Antibody Fv variants against the Retron Se72 cold shock-like protein

The starting design is an antibody Fv that sits against the strands and adjoining loops of the Retron Se72 cold shock-like protein from Salmonella heidelberg. All structures and binding effects here are computed rather than measured, and may be mistaken.

Target: MENGFVNFYDHVKGYGFIRRERGRDVFFRYDDFLFLGHDVDICKGILVRFKLEKTDKGFKAVAIQKV

Starting design: VH: QVQLVQSGAEVKKPGASVKVSCKASGYTFTSYVMHWVRQAPGQGLEWMGYINSKVGVTKYAQNFQDRVTMTRDTSISTAYMELSRLRSDDTAVYYCARDPIWGGFIDALDYWGQGTTVTVSS VL: DIVMSQSPSSLSASVGDRVTITCKSSQSLYHSDINENFLAWYQQKPGKSPKLLIYWASTRESGVPDRFSGSGSGTDFTLTISSLQPEDFATYYCQQSLSDDTFGQGTKLEIK

Computed backbone of the complex, before any changes:
């Protein structure tokens, strides 16, 4: 698990980028958020914890939780 | 055919600014992050930062944070790097290089521009 | 900041030789979530821009000849050219991308 914050989010297309504590910003889709009970309002600046998942030619953020 | 074509050589005096362009063709410009890397004469490679071409978000290396600005114009598939308050040790070849966005980064620079020589001398 | 150290700084070899270049990082480059090391290798010929050879420590970029191979994990990495060709005389750089990119200082591979 890593810490970071949402650095960009497109509310229409449902994707964004997380600024990691170390390394490059990482792509995510809204449906990779773990919603604990009620909906999380995804927006720039929210603090998150997440894991990386390998894709065919890269990686993305998954299992994303608002801190 | 992927190409990154950079603007021509520049000669500048200490204290001036330089803006280098990098025009992309042969791929979807907004599907890649654009990095800037420089190489002083006879030296190795030094990473300067990147711009996400799709959304315009930047990250700069700490050494350049105060002096570098990276921008892009998606309508002409062009990225820009501006370095201000130039000093003689900024003399280098400046490269643009791309890295995929969609599906995550591979954290490697798969295509590079031809380089732009910037000479800073009094 | 992750410091990258290459050895040797320069190396002379003949066509057909097996060549090994090493790269050491000041911190582990391994990421357990994706089971990959954030390490790439580049080739640069004089007057030319760098060319990507290897990413994730051991994955060959498309179009890179089989004689180039990458290995290692954690802090110790190796680029091997199994049978040196005339076009392979160049400077080779390793790069980490686990934390803000840094490059090794380069290894110059010269003919004899």
């Amino acid at each position: 698990m890593e810490n970071g914050f949402v650095n960009f989010y497109d509310h229409v297309k449902g994707y964004g980028f997380i600024r990691r504590e170390r390394g490059r910003d990482v792509f995510f889709r809204y449906d990779d958020f773990l919603f604990l009970g009620h909906d999380v309002d995804i927006c720039k600046g929210i603090l998150v914890r997440f894991k990386l998942e390998k894709t065919d030619k890269g990686f993305k953020a998954v299992a994303i939780q608002k801190v | 055919q992927v190409q990154l074509v950079q603007s021509g050589a520049e000669v500048k005096k200490p204290g001036a600014s330089v803006k280098v362009s990098c025009k992309a063709s042969g791929y979807t410009f907004t599907s890649y992050v654009m990095h800037w890397v420089r190489q002083a004469p006879g030296q190795g490679l030094e990473w300067m930062g990147y711009i996400n071409s799709k959304v315009g978000v930047t990250k700069y290396a700490q050494n350049f944070q105060d002096r570098v600005t990276m921008t892009r114009d998606t309508s002409i598939s062009t990225a820009y790097m501006e370095l201000s308050r130039l000093r003689s040790d900024d003399t280098a070849v400046y490269y643009c290089a791309r890295d995929p966005i969609w599906g995550g980064f591979i954290d490697a620079l798969d295509y590079w521009g031809q380089g732009t020589t910037v000479t800073v001398s009094s | 900041d992750i410091v990258m150290s290459q050895s040797p700084s320069s190396l002379s070899a003949s066509v057909g030789d097996r060549v090994t270049i090493t790269c050491k990082s000041s911190q582990s480059l391994y990421h357990s979530d994706i089971n990959e090391n954030f390490l790439a290798w580049y080739q640069q010929k004089p007057g030319k821009s760098p060319k990507l050879l290897i990413y994730w420590a051991s994955t060959r970029e498309s179009g890179v000849p089989d004689r180039f191979s990458g290995s290692g994990s954690g802090t110790d990495f190796t680029l091997t050219i199994s049978s040196l060709q005339p076009e392979d005389f160049a400077t080779y750089y390793c790069q980490q991308s686990l934390s803000d990119d840094t490059f090794g200082q380069g290894t110059k591979l010269e003919i004899k």

Numbering is sequential along each chain. Binder residues carry the prefix VH or VL, and all others belong to the target.

The target's R24 lies among VH H35, VH Y50 and VH F105, and forms salt bridges with VH D99, VH D107 and VL D101. CDR-H2 and CDR-H3 cover the aromatic residues F8, F17 and F27, while CDR-L1 and CDR-L2 lie along the stretch from K51 to F59. Each step edits the best design so far, the incumbent, and is compared with it.

1. VL S97D leaves predicted affinity about the same. The serine, in CDR-L3, only grazes G23 and R24. An aspartate might suit the nearby arginine, but the variant cannot be placed reliably on the target, so no such pairing can be claimed. The starting design remains the incumbent.

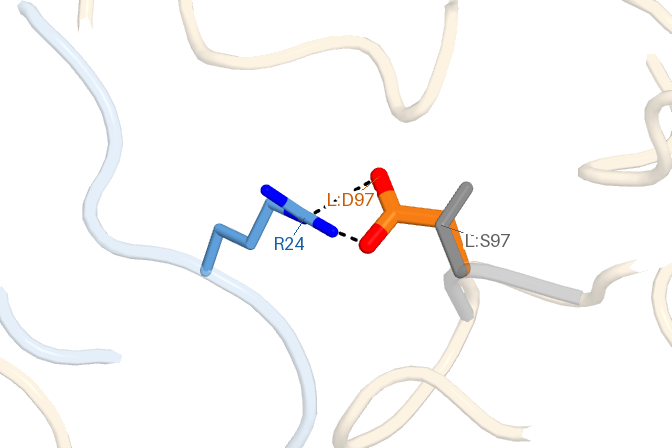
VL S97D beside target R24, with the old side chain in gray, the new one in orange and the target in blue. In every panel, a dashed line is a polar contact in that particular model; the discussion ignores those that don't recur across predictions.

2. VH F105D with VL E36L/D100L scores below the incumbent. VH F105 rests against R24, D25 and F59, VL E36 forms a salt bridge with K54, and VL D100 hardly reaches G23. Giving up both an aromatic ring and a charge pair is a plausible cost, although the new pose is uncertain and the edits cannot be judged separately. None is kept.

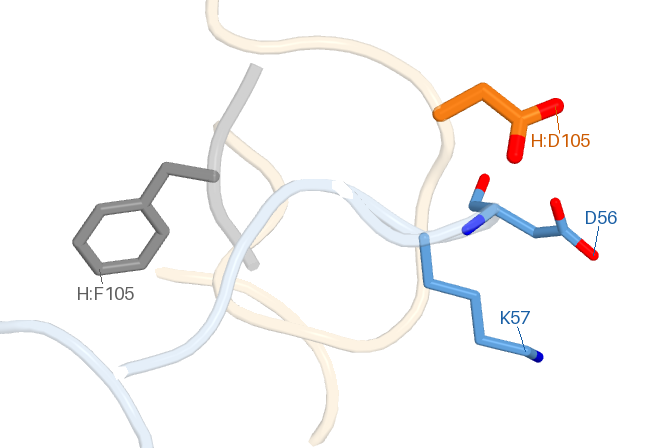
VH F105D near target D56 and K57, with the old binder laid onto the new pose.

3. VH W102G with VL W56L is predicted to diminish binding. The VH tryptophan lies against F27, and the VL tryptophan against K54, K57 and G58. Smaller side chains presumably cover less of these surfaces, but there is no dependable model of the complex to confirm it. Both tryptophans stay.

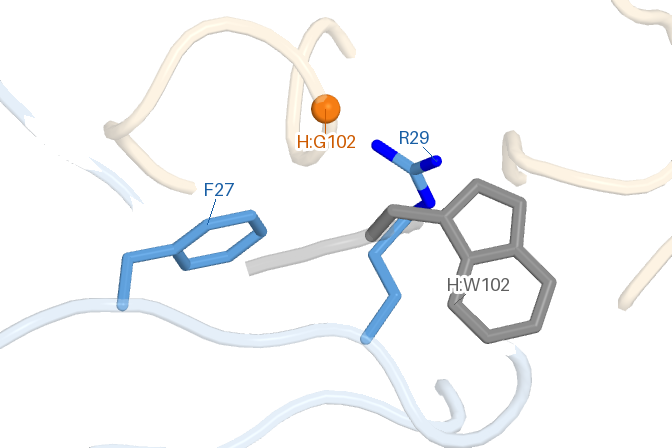
VH W102G near target F27 and R29, with the old binder superimposed on the new pose.

4. VL H31D gives a predicted gain and becomes the incumbent. The histidine hydrogen-bonds to E2 and touches L52, whereas the aspartate does neither and sets its negative charge near that of E2. Elsewhere, VL D33 is no longer close to E2, and VL L98 settles against R22. These shifts may compensate, but the contacts of the edited residue do not explain the result.

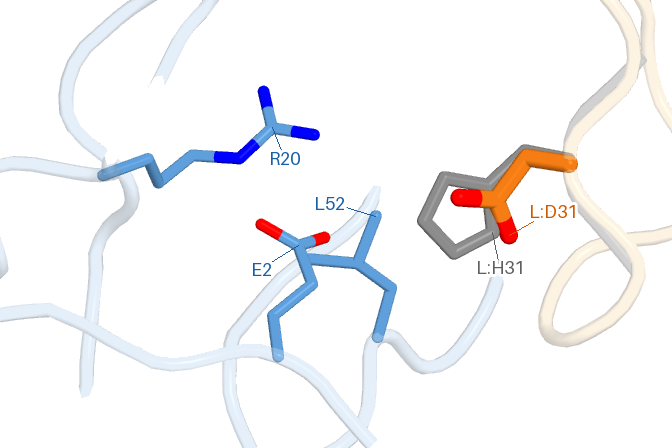
VL H31D with target E2, R20 and L52.

5. With VH G103E/F105Q and VL I34L, predicted affinity is much higher. The glycine offers only backbone contacts. VH E103 keeps the backbone hydrogen bond to T55, lies against F27, T55 and K60, and forms salt bridges with R29 and K60. VH Q105 exchanges the ring's packing on R24 and D25 for contact with V26 and a hydrogen bond to the D25 backbone, while staying against F59 and pairing with its backbone. VL L34 touches the same residues as the isoleucine. Nearby, VH D107 moves its salt bridge from R24 to R20. The new polar contacts of CDR-H3 seem the likeliest explanation, though no edit is tested alone. All three are carried forward.

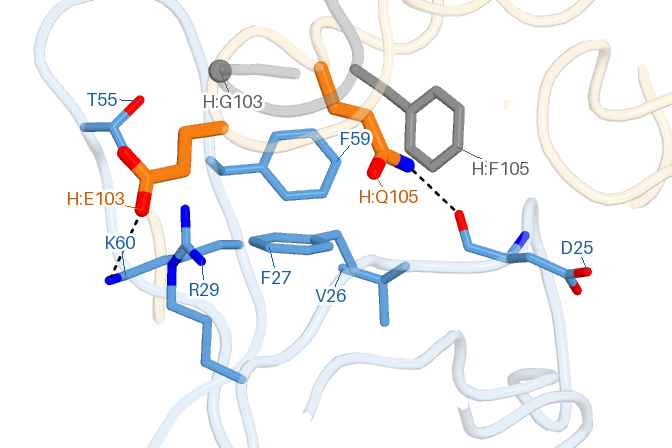
VH G103E/F105Q among target D25, V26, F27, R29, T55, F59 and K60.

6. VL D33L makes the modelled interaction weaker and is set aside. In the incumbent, the aspartate hydrogen-bonds to the backbone of M1 and L52 and nestles against K51 and L52. Leucine retains only the K51 contact. The hydrogen bonds appear to be worth more than relief from the like charge of E2.

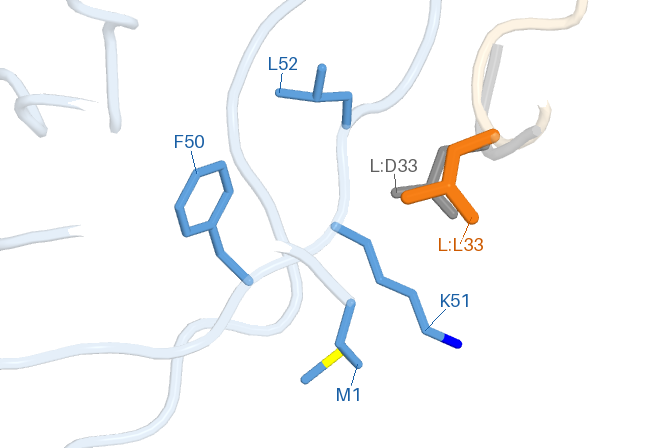
VL D33L with target M1, F50, K51 and L52.

7. VH W102E with VL D33L brings a predicted loss. The tryptophan spans Y15, F17 and F27, of which glutamate reaches only F27. The leucine now leans on M1 and E2, again without the aspartate's hydrogen bonds, and VH Y50 loses its hold on R24 and D25. A carboxylate is probably a poor match for an aromatic patch, but VL D33L is unfavorable alone, so the share due to VH W102E is unknown. The incumbent stands.

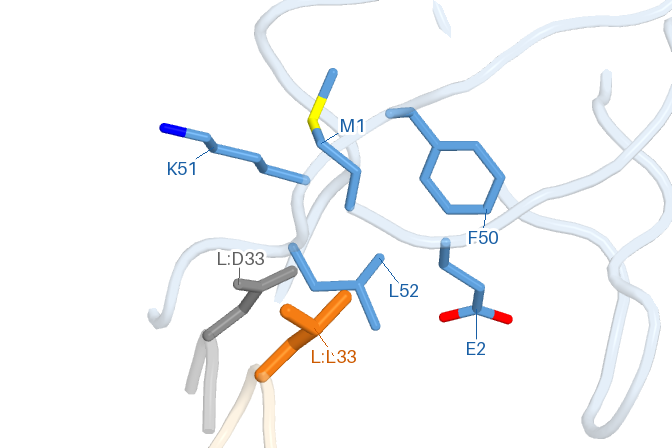
VL D33L with target M1, E2, F50, K51 and L52.

8. For VL W56S/Q95E, predicted affinity is lower. The tryptophan lies against G58, while serine finds no lasting contact. VL E95 turns a glancing approach to R24 into a salt bridge, yet VH W102 leaves F17, and VH E103 loses its F27 contact and its backbone hydrogen bond to T55. The added charge pair apparently cannot offset the losses, and neither edit is retained.

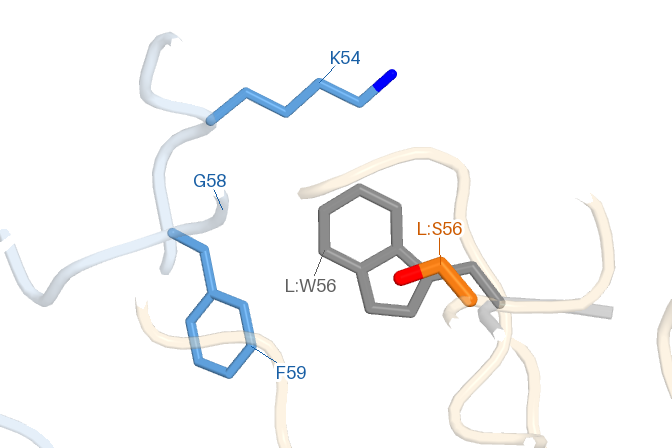
VL W56S with target K54, G58 and F59.

9. VL W56D scores below the incumbent and is dropped. Aspartate gives up the G58 contact and makes no steady one of its own, and VH E103 no longer packs against T55 and K60. This single edit suggests that the large ring helps seat the target loop beside CDR-H3, a reading consistent with the leucine and serine variants.

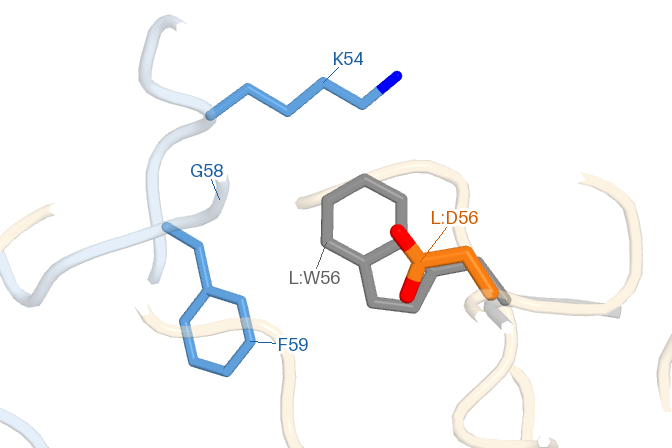
VL W56D with target K54, G58 and F59.

10. VH V55P/Q105F produces a large predicted loss. Proline touches F8 and F17 as valine does. Phenylalanine packs against R24 and F59 and makes backbone hydrogen bonds with G58 and F59, but lacks the glutamine's bond to the D25 backbone and its V26 contact. In CDR-H2, VH Y50 loses a hydrogen bond to D25, and VH T58 and VH K59 part from R19. The cost could come from the missing amide, from proline constraining its loop, or from both. The incumbent is unchanged.

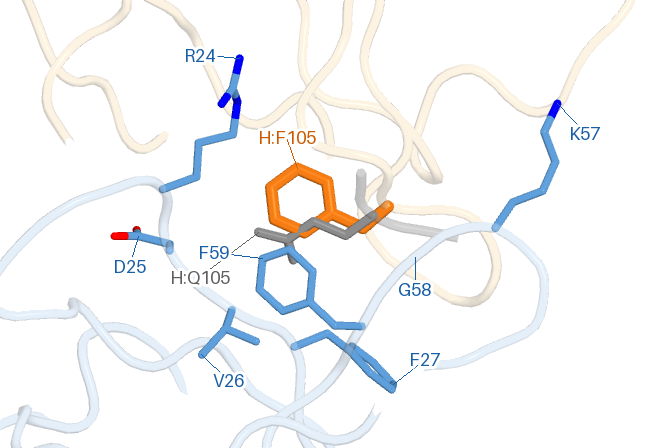
VH Q105F between target R24 to F27 and K57 to F59.

11. VH D99Q with VL Q95Y is predicted to diminish binding. Both new side chains hydrogen-bond to R24, which VL Q95 only skims, but the salt bridge from VH D99 is gone. VH E103 also loses contact with T55. Neutral partners may serve this enclosed arginine less well than a carboxylate, although the bulk of the tyrosine could also matter. The pair is discarded.

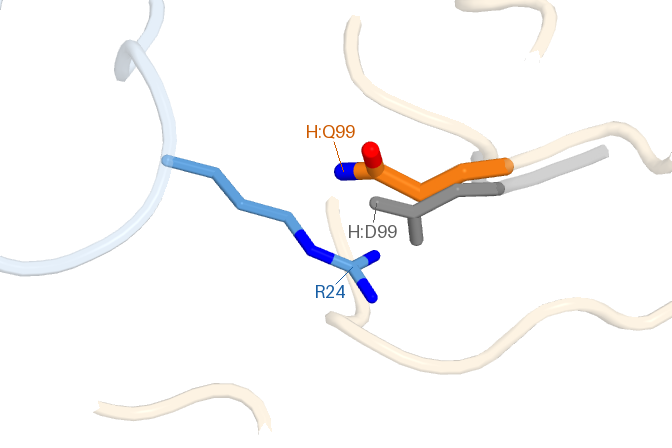
VH D99Q beside target R24.

12. VL L98Q scores about level with the incumbent, which stays in place. Glutamine loses the leucine's packing against R22 but preserves the backbone hydrogen bond with G23. That packing therefore seems to contribute little.

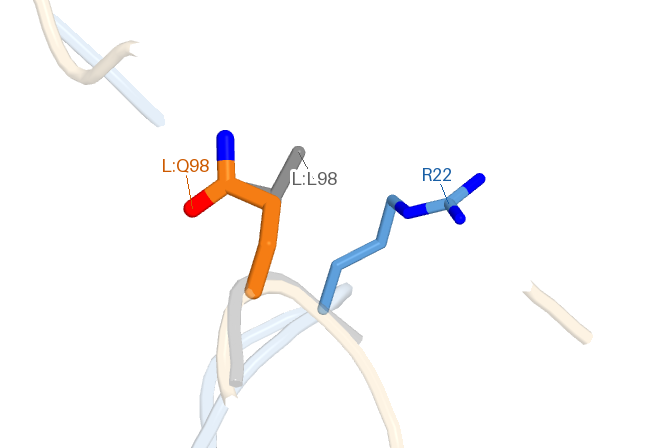
VL L98Q beside target R22.

13. With VH I101F/Q105F and VL S97T, the modelled interaction gets much weaker. VH F101 meets F17 as the isoleucine does, and VL T97 rests on R24, which the serine scarcely reaches. Of the glutamine's contacts, VH F105 keeps only the backbone pairing with F59. VH V55 and VH W102 both lose F17, perhaps crowded out by the ring of VH F101. This large predicted loss shares VH Q105F with step 10, which points to the glutamine's importance without isolating it. No edit is kept.

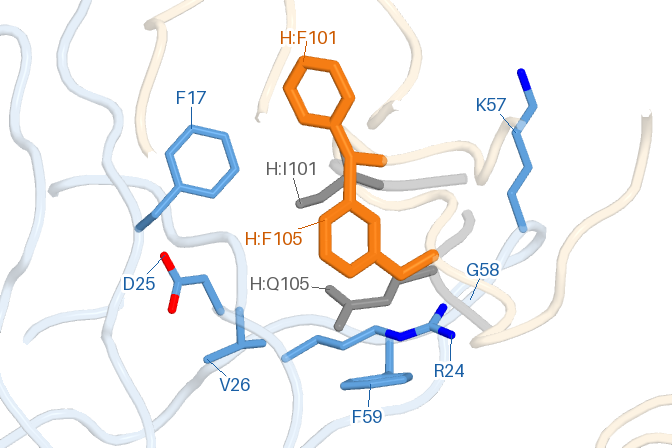
VH I101F/Q105F with target F17, R24 to V26 and K57 to F59.

14. VH D107F lowers predicted affinity and is not adopted. Phenylalanine lies against R24 and F59 as aspartate does, but cannot form the salt bridge with R20. VH W102 also slips from F17, and VH E103 loses packing against T55 and K60. In this arginine-rich region, a small acidic residue appears more useful than extra hydrophobic surface.

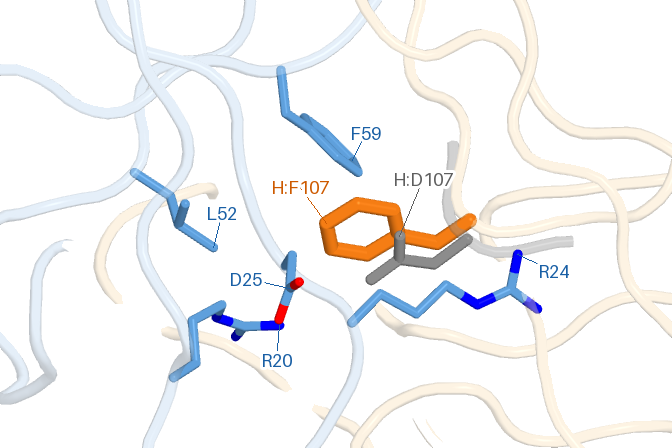
VH D107F with target R20, R24, D25, L52 and F59.

15. VH L109M with VL L98Y is predicted to boost binding slightly, and both edits are kept. Methionine, like the leucine it replaces, only brushes R24. Tyrosine maintains the packing against R22 and hydrogen-bonds to it through both side chain and backbone, while the backbone bond with G23 and a bond from VL Q27 to R22 disappear. This exchange may account for the small margin, but the two edits are not separated.

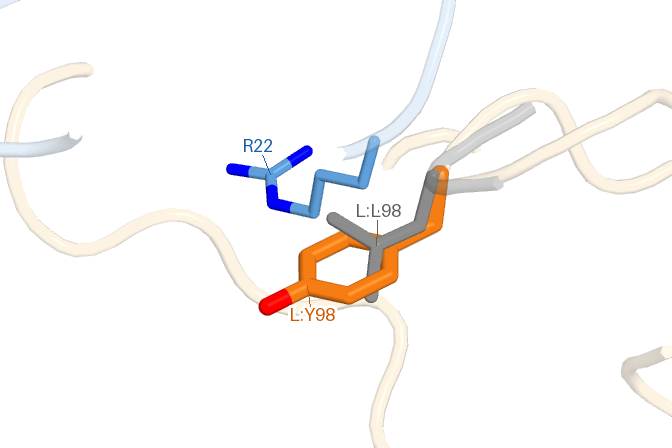
VL L98Y beside target R22.

The best design overall is the incumbent after step 15. It carries VH G103E/F105Q/L109M and VL H31D/I34L/L98Y. Its predicted affinity is much higher than that of the starting design, and its interface is modelled with confidence.

Final design: VH: QVQLVQSGAEVKKPGASVKVSCKASGYTFTSYVMHWVRQAPGQGLEWMGYINSKVGVTKYAQNFQDRVTMTRDTSISTAYMELSRLRSDDTAVYYCARDPIWEGQIDAMDYWGQGTTVTVSS VL: DIVMSQSPSSLSASVGDRVTITCKSSQSLYDSDLNENFLAWYQQKPGKSPKLLIYWASTRESGVPDRFSGSGSGTDFTLTISSLQPEDFATYYCQQSYSDDTFGQGTKLEIK

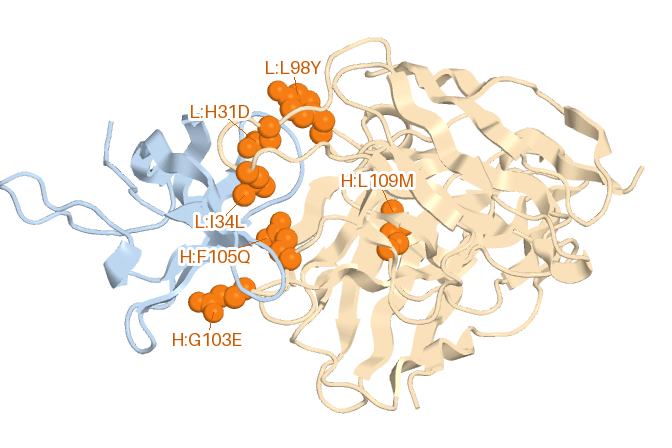
The whole final complex, with the target in pale blue, the binder in pale orange and the side chains that differ from the start as orange spheres.

Against this target, the predictions favor acidic side chains facing the basic residues: VH D99 and VL D101 at R24, VH D107 at R20, VH E103 at R29 and K60, and VL E36 at K54. VL D31 is also preferred to histidine, and pairs with R22 in the final model. Exposed target backbone is best met by polar groups, with VH Q105 at D25 and VL D33 at M1 and L52.

The modelled packing comes from VH V55, VH I101 and VH W102 over the aromatic patch of F8, Y15, F17 and F27, and from VL L34, VL F38 and VL W56 around F59. VL Y98 at R22, together with VH M109, is a modest preference.

The predictions argue most directly against hydrophobic replacements for VL D33 or VH D107, and against trading VL W56 for a small polar residue. On the evidence of combined edits, they also disfavor phenylalanine in place of VH Q105, a smaller residue in place of VH W102, and loss of the charge on VH D99.